The target is a SnoaL-like domain-containing protein from Venturiales.

Target sequence: MAASRYASEYPANLPFEERYRKFIEEFYQVSDTPSAHDQYVARFAPNARLVMASKVAVGAEEILALRRALWEKVNTRSHRPLKVFPFGANSDEVMIYGTVEYGFKDGRNGGLEWAAKGKLGVDETGKVVWRDYQVYMDTAAQNK

Starting binder sequence: GLAALVREARRLLEEILVLQERKAERRGADATLRQEISMVRQALRDGGAPESIQSFVLYDLILGDSDGTEDQARLDAAVYQLADVAEAMRS

Predicted complex (target, then binder):
């Protein structure tokens, strides 16, 4: 058995496009890759909204700036997008539940549970993108 | 002892608050960060704080930004020291 560490569980008997499944899996792999800033930004539509807790970035320039900032104090990130919940058959709207482990540049480690909501789309070149993506996280939960 | 750790944590938090308020005047307020700082302040008044400190530190490490200023360097140093104090409180 050799399932990708980024493979997610989906509801049984609920149609969901294979290209969306692949996009979501690849997104977290790109997210966890420190050097992949341009690749990360390319996963978003040109006017996409990215929200990380209280941080809001709209469009490629702001998303790139937020992406770089998220790595300033972080050495490693390791997402596990455990479950994907499409909002109905063949939906372009999802909720995702997962965990993430951080290694920080000062040698500390930390981890937390997160949830995300996402609106998928297909751009003019046929590429799957996020049109809207928002992450909810609770930094207090790791201390339990 | 614990009293000394709480005193050191309060000193560091006061420095962090001053530096964060200066940053907010230039960069705009971060309401979540202010809430995290407030929660640490309350927990220190109640005689314990390690969970609140760790929550704030984790937020700053994941979502904090850097503006390359001397104030930012001082802020980062104070946050790392506060994290060390919280680890000592857990020991």
């Amino acid at each position: 058995m050799a399932a990708s560490r980024y493979a997610s569980e989906y509801p049984a008997n609920l149609p969901f496009e294979e290209r969306y499944r692949k996009f979501i899996e690849e997104f977290y792999q790109v997210s966890d890759t420190p050097s992949a800033h341009d690749q990360y930004v390319a996963r978003f539509a040109p006017n996409a909204r990215l929200v990380m807790a209280s941080k809001v970035a709209v469009g490629a320039e702001e998303i790139l700036a937020l992406r770089r900032a998220l790595w300033e104090k972080v050495n490693t990130r390791s997402h596990r997008p455990l479950k994907v919940f499409p909002f109905g058959a063949n939906s372009d709207e999802v909720m995702i539940y997962g965990t993430v482990e951080y290694g920080f540049k000062d040698g500390r480690n930390g981890g937390l549970e997160w949830a995300a909501k996402g609106k998928l789309g297909v751009d003019e070149t046929g590429k799957v993108v996020w049109r809207d993506y928002q992450v909810y996280m609770d930094t207090a939960a790791q201390n339990k | 002892g614990l009293a000394a750790l709480v005193r050191e944590a309060r000193r560091l938090l006061e420095e962090i608050l001053v530096l964060q308020e200066r940053k907010a005047e230039r960069r705009g307020a971060d309401a979540t960060l202010r809430q995290e700082i407030s929660m640490v302040r309350q927990a220190l008044r109640d005689g314990g704080a390690p969970e609140s400190i760790q929550s704030f530190v984790l937020y700053d490490l994941i979502l904090g930004d850097s503006d390359g200023t001397e104030d930012q360097a001082r802020l980062d140093a104070a946050v790392y020291q506060l994290a060390d104090v919280a680890e000592a409180m857990r020991s």

All structures here are predictions, and the binding outcomes are computed from their interfaces rather than measured.

What does L61→E do in the binder's third helix?

Result: The variant is predicted to bind far more weakly. In the starting design, L61 rests against target K73 and F104; with glutamate, no reliable pose emerges. A nearby lysine might seem to welcome an acid, but a charge probably makes a poor neighbor for the phenylalanine ring.

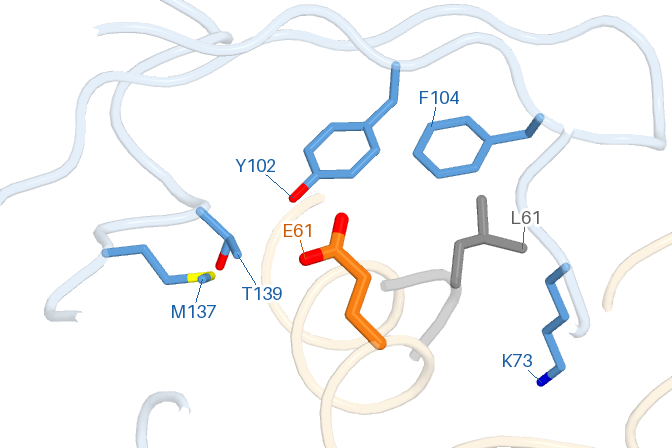
L61→E overlaid on the earlier pose near target K73, Y102 and F104, with the old side chain gray, the new one orange and target residues blue. Throughout, dashed lines are the polar contacts of just the one model drawn; the description keeps to bonds found in a majority of the models.

How do E25→A in helix 1, L61→Y in helix 3 and S66→E in the following loop fare together?

Result: A large predicted loss. E25 has no steady partner, L61 meets target K73 and F104, and the backbone of S66 hydrogen-bonds to target E72. The variant cannot be placed with confidence, and any of its mutations could be responsible.

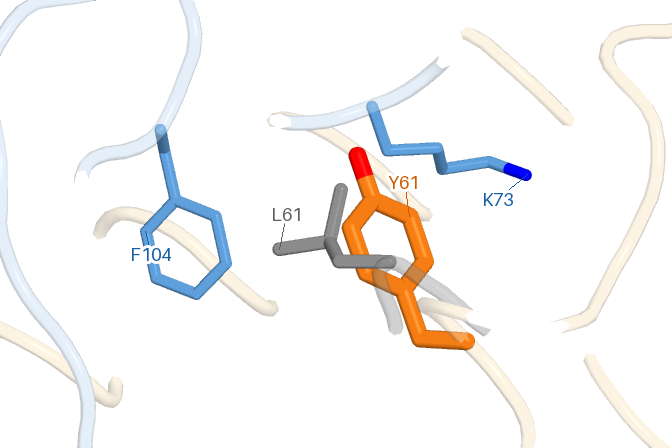
L61→Y beside target K73 and F104.

What about S55→A, L58→N and L63→T in helix 3, with E87→A in helix 4?

Result: This set is predicted to bind much worse, with no dependable pose. Alanine removes the hydroxyl that S55 offers target T139. Small polar residues replace L58, which touches target F104, T139 and Q142, and L63, which leans on target K55. E87 has no steady contact, so the helix 3 changes are the likelier culprits.

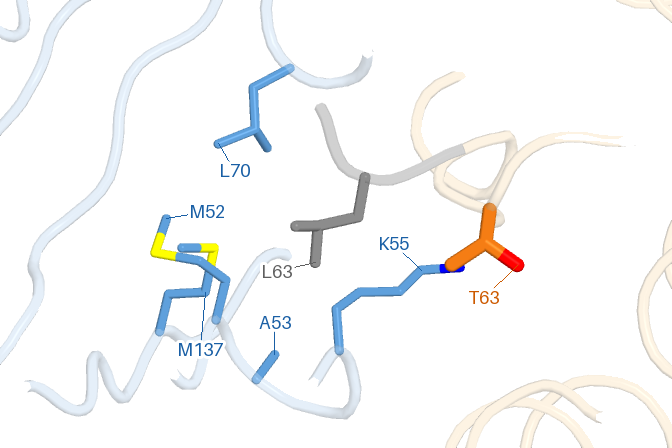
L63→T overlaid on the earlier pose, near target M52, K55 and L70.

What happens with L61→I and the loop mutations G48→M and D65→S?

Result: A predicted gain, and all three enter the running best. I61 keeps leucine's nonpolar contact with target K73 and F104. M48 finds no steady partner, while S65 only grazes target K55, as D65 did K55 and E72. Binder T32 now lies against K55 too. These modest shifts don't single out a cause.

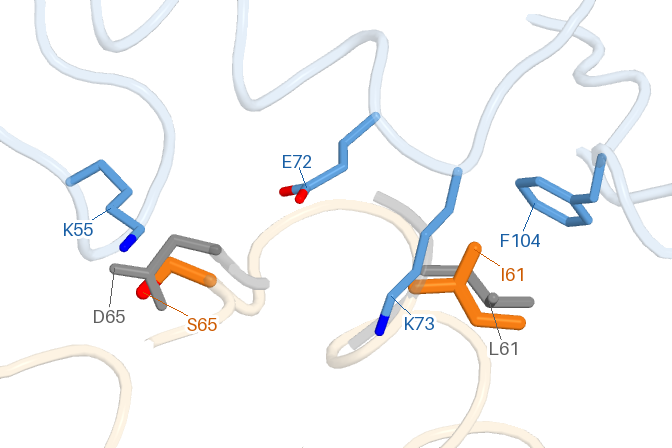
L61→I and D65→S with target K55, E72, K73 and F104.

How does I61→V do alongside D76→L, Y80→F and D84→E in helix 4?

Result: Predicted binding is far weaker, and the pose is uncertain. Leucine cannot keep the salt bridge from D76 to target K73, and valine offers less surface to K73 and F104. The other swaps are chemically mild but alter Y80, beside target D106 and R108, and D84, paired with R108. Several small costs may add up.

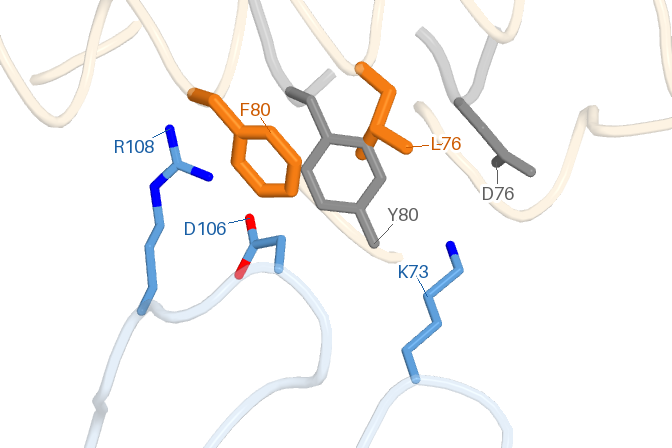
Y80→F and D76→L overlaid on the earlier pose, with target K73, D106 and R108.

And Q20→E in helix 1, D60→Y in helix 3, and S65→D and S66→E in the loop?

Result: The variant is predicted to bind more tightly and becomes the running best. The restored D65 forms a salt bridge with target K55. E66 rests against target E72, which serine only brushed, and pairs with target K73. That lysine also gains a hydrogen bond from the binder's G64 backbone, while losing its bridges to positions 60 and 76. Y60 hardly reaches it, and E20 has no steady contact. Matching loop acids to lysines plausibly helps, though no mutation is isolated.

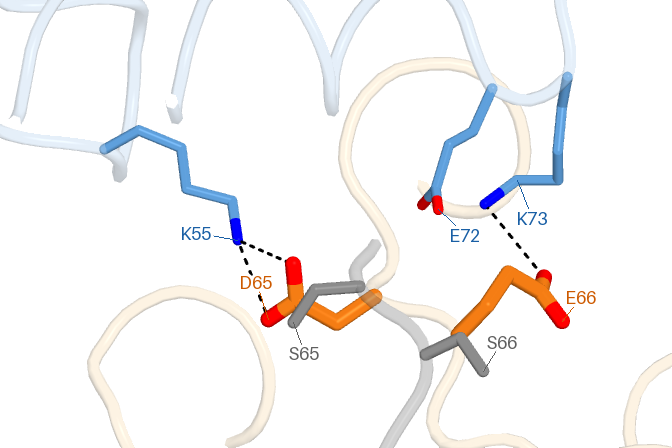
S66→E and S65→D with target K55, E72 and K73.

What does A83→M do on its own in helix 4?

Result: It is predicted to bind worse. Methionine keeps alanine's contact with target R108 and reaches F104, and binder Y60 settles against target K73. However, binder I62 loses F104, and the Y80 backbone loses its hydrogen bond to R108. The longer side chain seems to gain contact at its neighbors' expense.

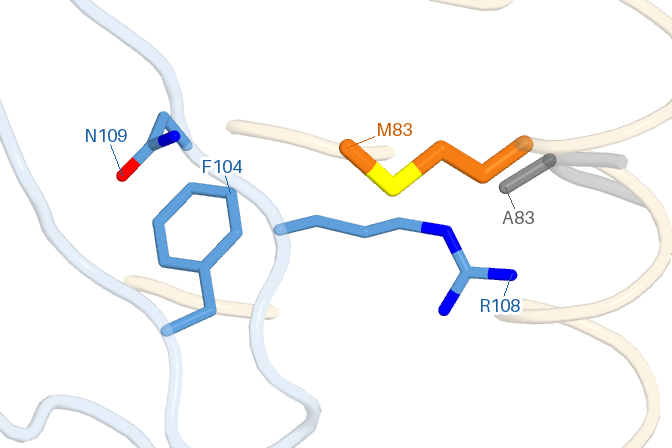
A83→M with target F104, R108 and N109.

How do T32→E in helix 2, I61→A, and the loop mutations G64→N and E66→Y work out?

Result: The predicted loss is large, with no trustworthy pose. Alanine removes most of the side chain facing target F104, and tyrosine cannot replace the salt bridge from E66 to target K73. Also changed are T32, which hydrogen-bonds to target S54, and G64, whose flexibility may help its backbone reach K73. The blame cannot be divided.

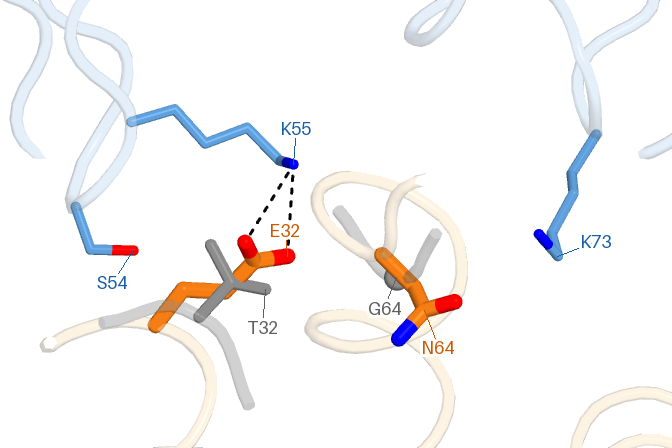
T32→E and G64→N near target S54, K55 and K73.

What comes of L58→E in helix 3?

Result: The mutant is predicted to bind more weakly. Leucine nestles against target F104, L112 and T139, whereas glutamate only skims G110, G111 and Q142. Binder S55 also loses a hydrogen bond to T139. This largely nonpolar patch appears to suit a hydrocarbon side chain better than a charge.

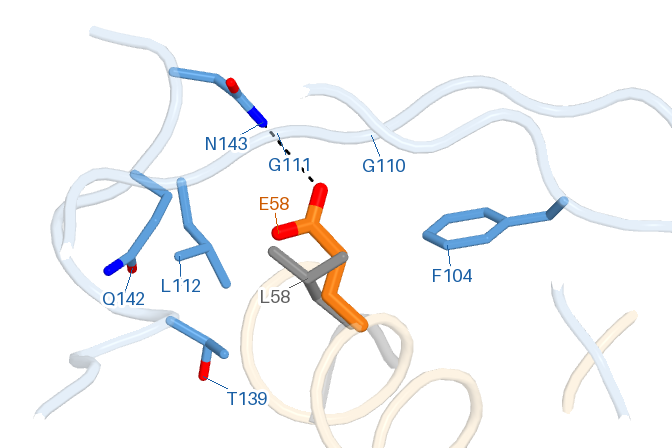
L58→E with target F104, G110, G111, L112, T139 and Q142.

What if I61→K, L63→S, D65→Q and A83→G are combined?

Result: The combination is predicted to bind far worse and yields no convincing pose. Lysine brings positive charge to a position beside target K73 and F104, and glutamine gives up the salt bridge from D65 to target K55. Serine and glycine trim residues that meet target K55 and R108, respectively. Each is a plausible cost.

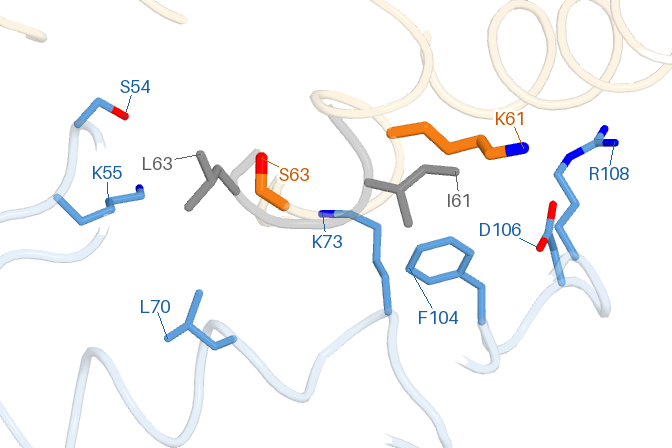
L63→S and I61→K overlaid on the earlier pose, near target K55, K73 and F104.

What does I61→Y do by itself?

Result: It is predicted to bind better, and Y61 joins the running best. Isoleucine touched target K73 and F104; tyrosine keeps F104, extends to R108 and D106, and hydrogen-bonds to D106. Binder Y60 now covers K73 and L63 leans on target K55, although Y80 loses its hold on D106 and R108. A ring tipped with a hydroxyl seems well suited to a nonpolar patch with a polar rim. Tyrosine here was also part of an earlier predicted loss, which suggests that its companion mutations or the surrounding sequence mattered.

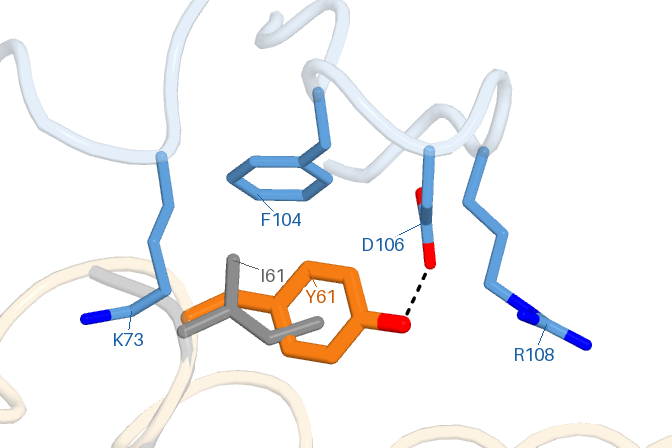
I61→Y with target K73, F104, D106 and R108.

How about Q54→Y and Y60→F in helix 3, plus A83→K and E87→S in helix 4?

Result: A steep predicted loss, leaving the pose unresolved. In the running best, A83 sits against target R108 and E87 forms a salt bridge with it. Adding a lysine while removing that acid probably makes helix 4 less welcoming to arginine. The changes at Q54, whose backbone bonds to target Q142, and Y60, beside target K73, may also contribute.

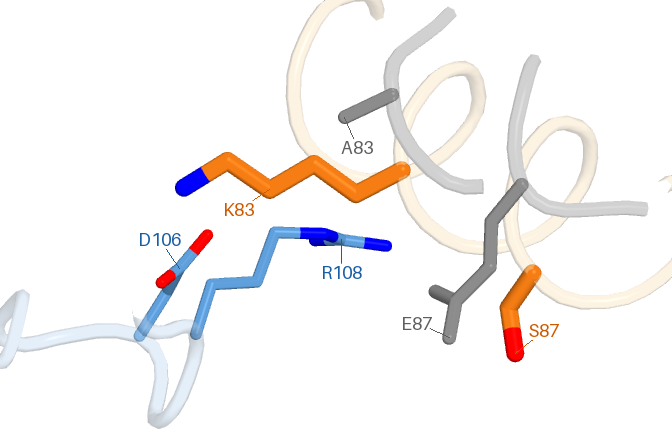
A83→K and E87→S overlaid on the earlier pose, with target D106 and R108.

What is the effect of D65→G, E66→Q and E87→D?

Result: The variant is predicted to bind much more weakly, and its placement is unclear. The original acids pair with target K55, K73 and R108, respectively. The loop loses its charges at 65 and 66 while the acid at 87 gets shorter, so weakened charge pairing is a reasonable explanation.

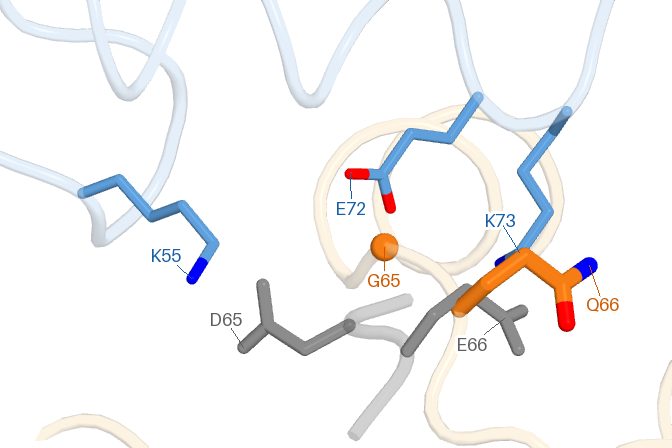
E66→Q and D65→G with target K55, E72 and K73.

What happens with S55→L alone, in helix 3?

Result: The mutation brings a large predicted loss. Serine hydrogen-bonds to target T139 and the backbone of A140. Leucine instead touches target L112, and the binder shifts. Binder L58 leaves target T139 and Q142, and Q54 loses its backbone bond to Q142, although Y80 regains one to target R108. The small hydroxyl side chain appears to hold this part of the helix in register.

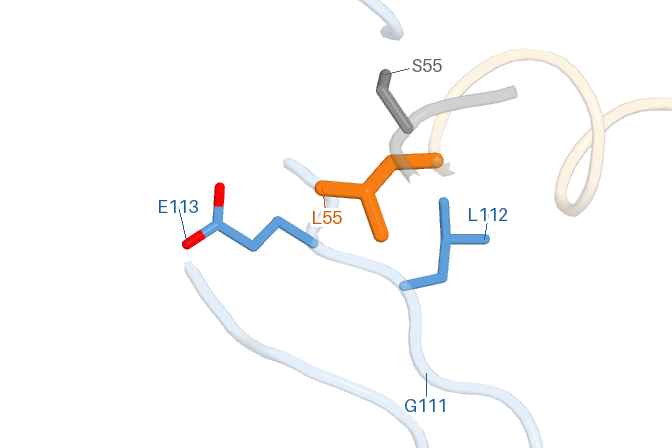
S55→L with target G111, L112 and E113, the old binder overlaid on the new pose.

And I62→G, further along the same helix?

Result: This too is predicted to bind far worse, with no credible pose. I62 lies against the rings of target Y102 and F104. Glycine removes that nonpolar contact and may also loosen the helix.

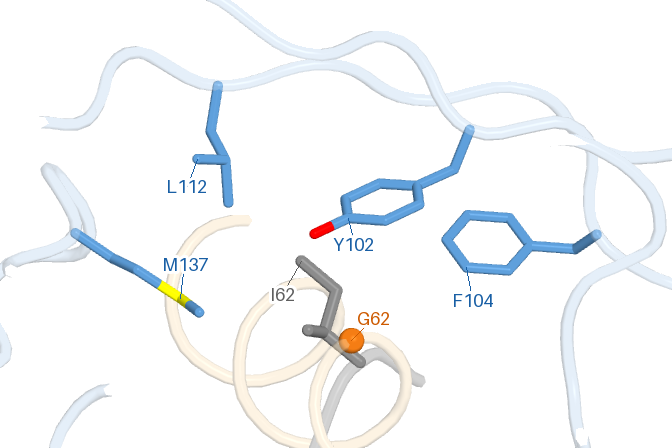
I62→G with target Y102, F104, L112 and M137.

How does the binder respond to L58→M, Y61→G, L63→V and E87→I?

Result: Predicted binding drops sharply, and no pose is well supported. Glycine removes the ring spanning target F104, D106 and R108, and isoleucine cannot keep the salt bridge from E87 to R108. Those look costlier than the nonpolar swaps at 58, beside target L112, and 63, beside target K55, but the effects are not separated.

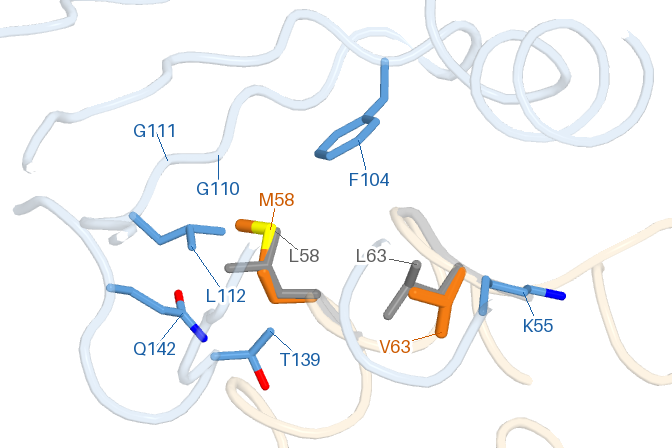
L58→M and L63→V overlaid on the earlier pose, near target K55, F104, L112 and T139.

What do Q54→H, L58→N, Y59→S and Y80→W do together?

Result: They are predicted to bind much worse, in a shifted pose. H54 loses the backbone bond to target Q142, and N58 only grazes target F104 and N109. S59 trades a hydrogen bond with target S54 for one with T139, and W80 rests on target D106. Meanwhile binder S55 loses its bonds to T139, and Y61 leaves target R108. The new contacts apparently cannot replace the old anchors.

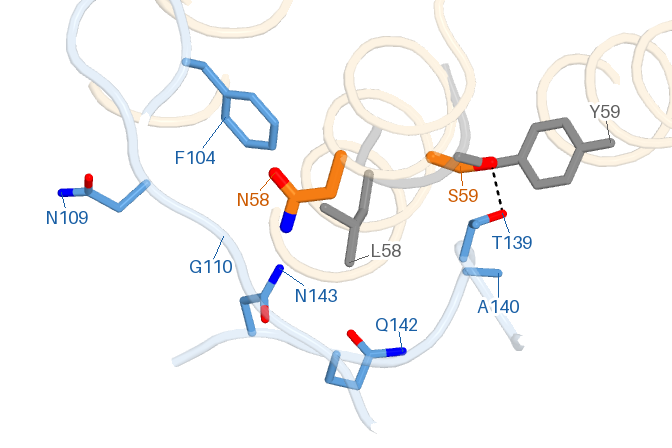
L58→N and Y59→S with target F104, N109, T139 and Q142.

What about A31→R and T32→E in helix 2, with E66→M and Y80→R?

Result: A large predicted loss. R31 comes against target S54, E32 keeps the S54 hydrogen bond and adds one to the backbone of target K55, and R80 touches target D106. But M66 lies against target E72 and K73 without a salt bridge, and hydrogen bonds from binder Q54 to target Q142 and from S55 to T139 disappear. These losses may outweigh the added contact.

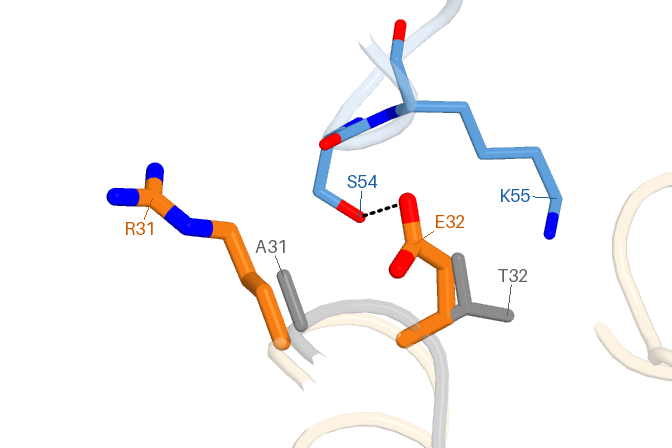
T32→E and A31→R with target S54 and K55.

How do Y61→H, Y80→F, A83→R and E87→D fare?

Result: The variant is predicted to bind far more weakly and has no reliable pose. Histidine is shorter than tyrosine and may not reach target D106. Arginine at 83 puts like charge beside target R108, while the acid at 87 that pairs with R108 is shortened. Y80 makes only glancing contacts, so its change may matter less.

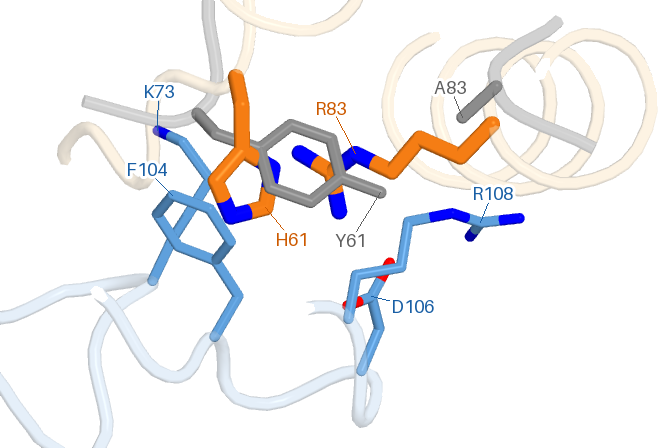
Y61→H and A83→R overlaid on the earlier pose, with target K73, F104, D106 and R108.

The overall best is the variant made by I61→Y. It differs from the start by Q20→E, G48→M, D60→Y, L61→Y and S66→E, and is predicted to bind far more tightly, with a confidently modelled interface.

Final binder sequence: GLAALVREARRLLEEILVLEERKAERRGADATLRQEISMVRQALRDGMAPESIQSFVLYYYILGDEDGTEDQARLDAAVYQLADVAEAMRS

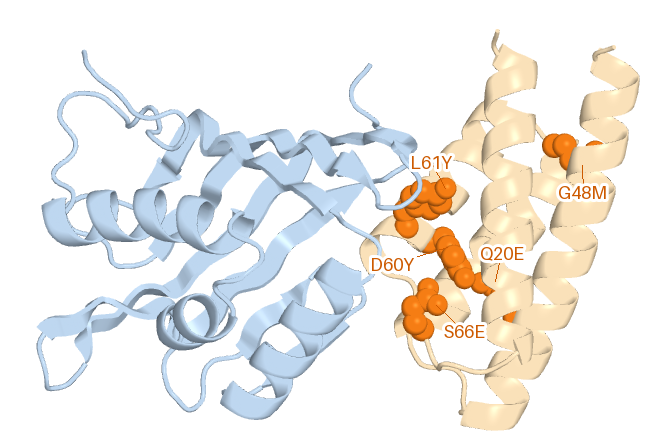
The final complex, with the target pale blue, the binder pale orange and side chains that differ from the start as orange spheres.

The predictions favor a binder whose third helix covers the nonpolar patch around target Y102, F104 and L112. Single mutations give the clearest support: leucine at 58, isoleucine at 62, tyrosine at 61 to reach target D106 and R108, and a small serine at 55 to hydrogen-bond with target T139 and A140.

Around that core, the favored design offers acids to the target's positive charges: D65 to K55, E66 to K73, and D84 and E87 to R108. Binder T32 and Y59 hydrogen-bond to target S54, while Y60 and L63 lie along the lysines. Evidence for these positions is less direct, because they only changed in groups.

The predictions disfavor glutamate at 58 or 61, glycine at 62, and added bulk such as leucine at 55 or methionine at 83. More tentatively, they argue against neutralizing the loop acids or putting positive charge at 83. A new contact seems worthwhile only when the anchors on helix 3 stay in place.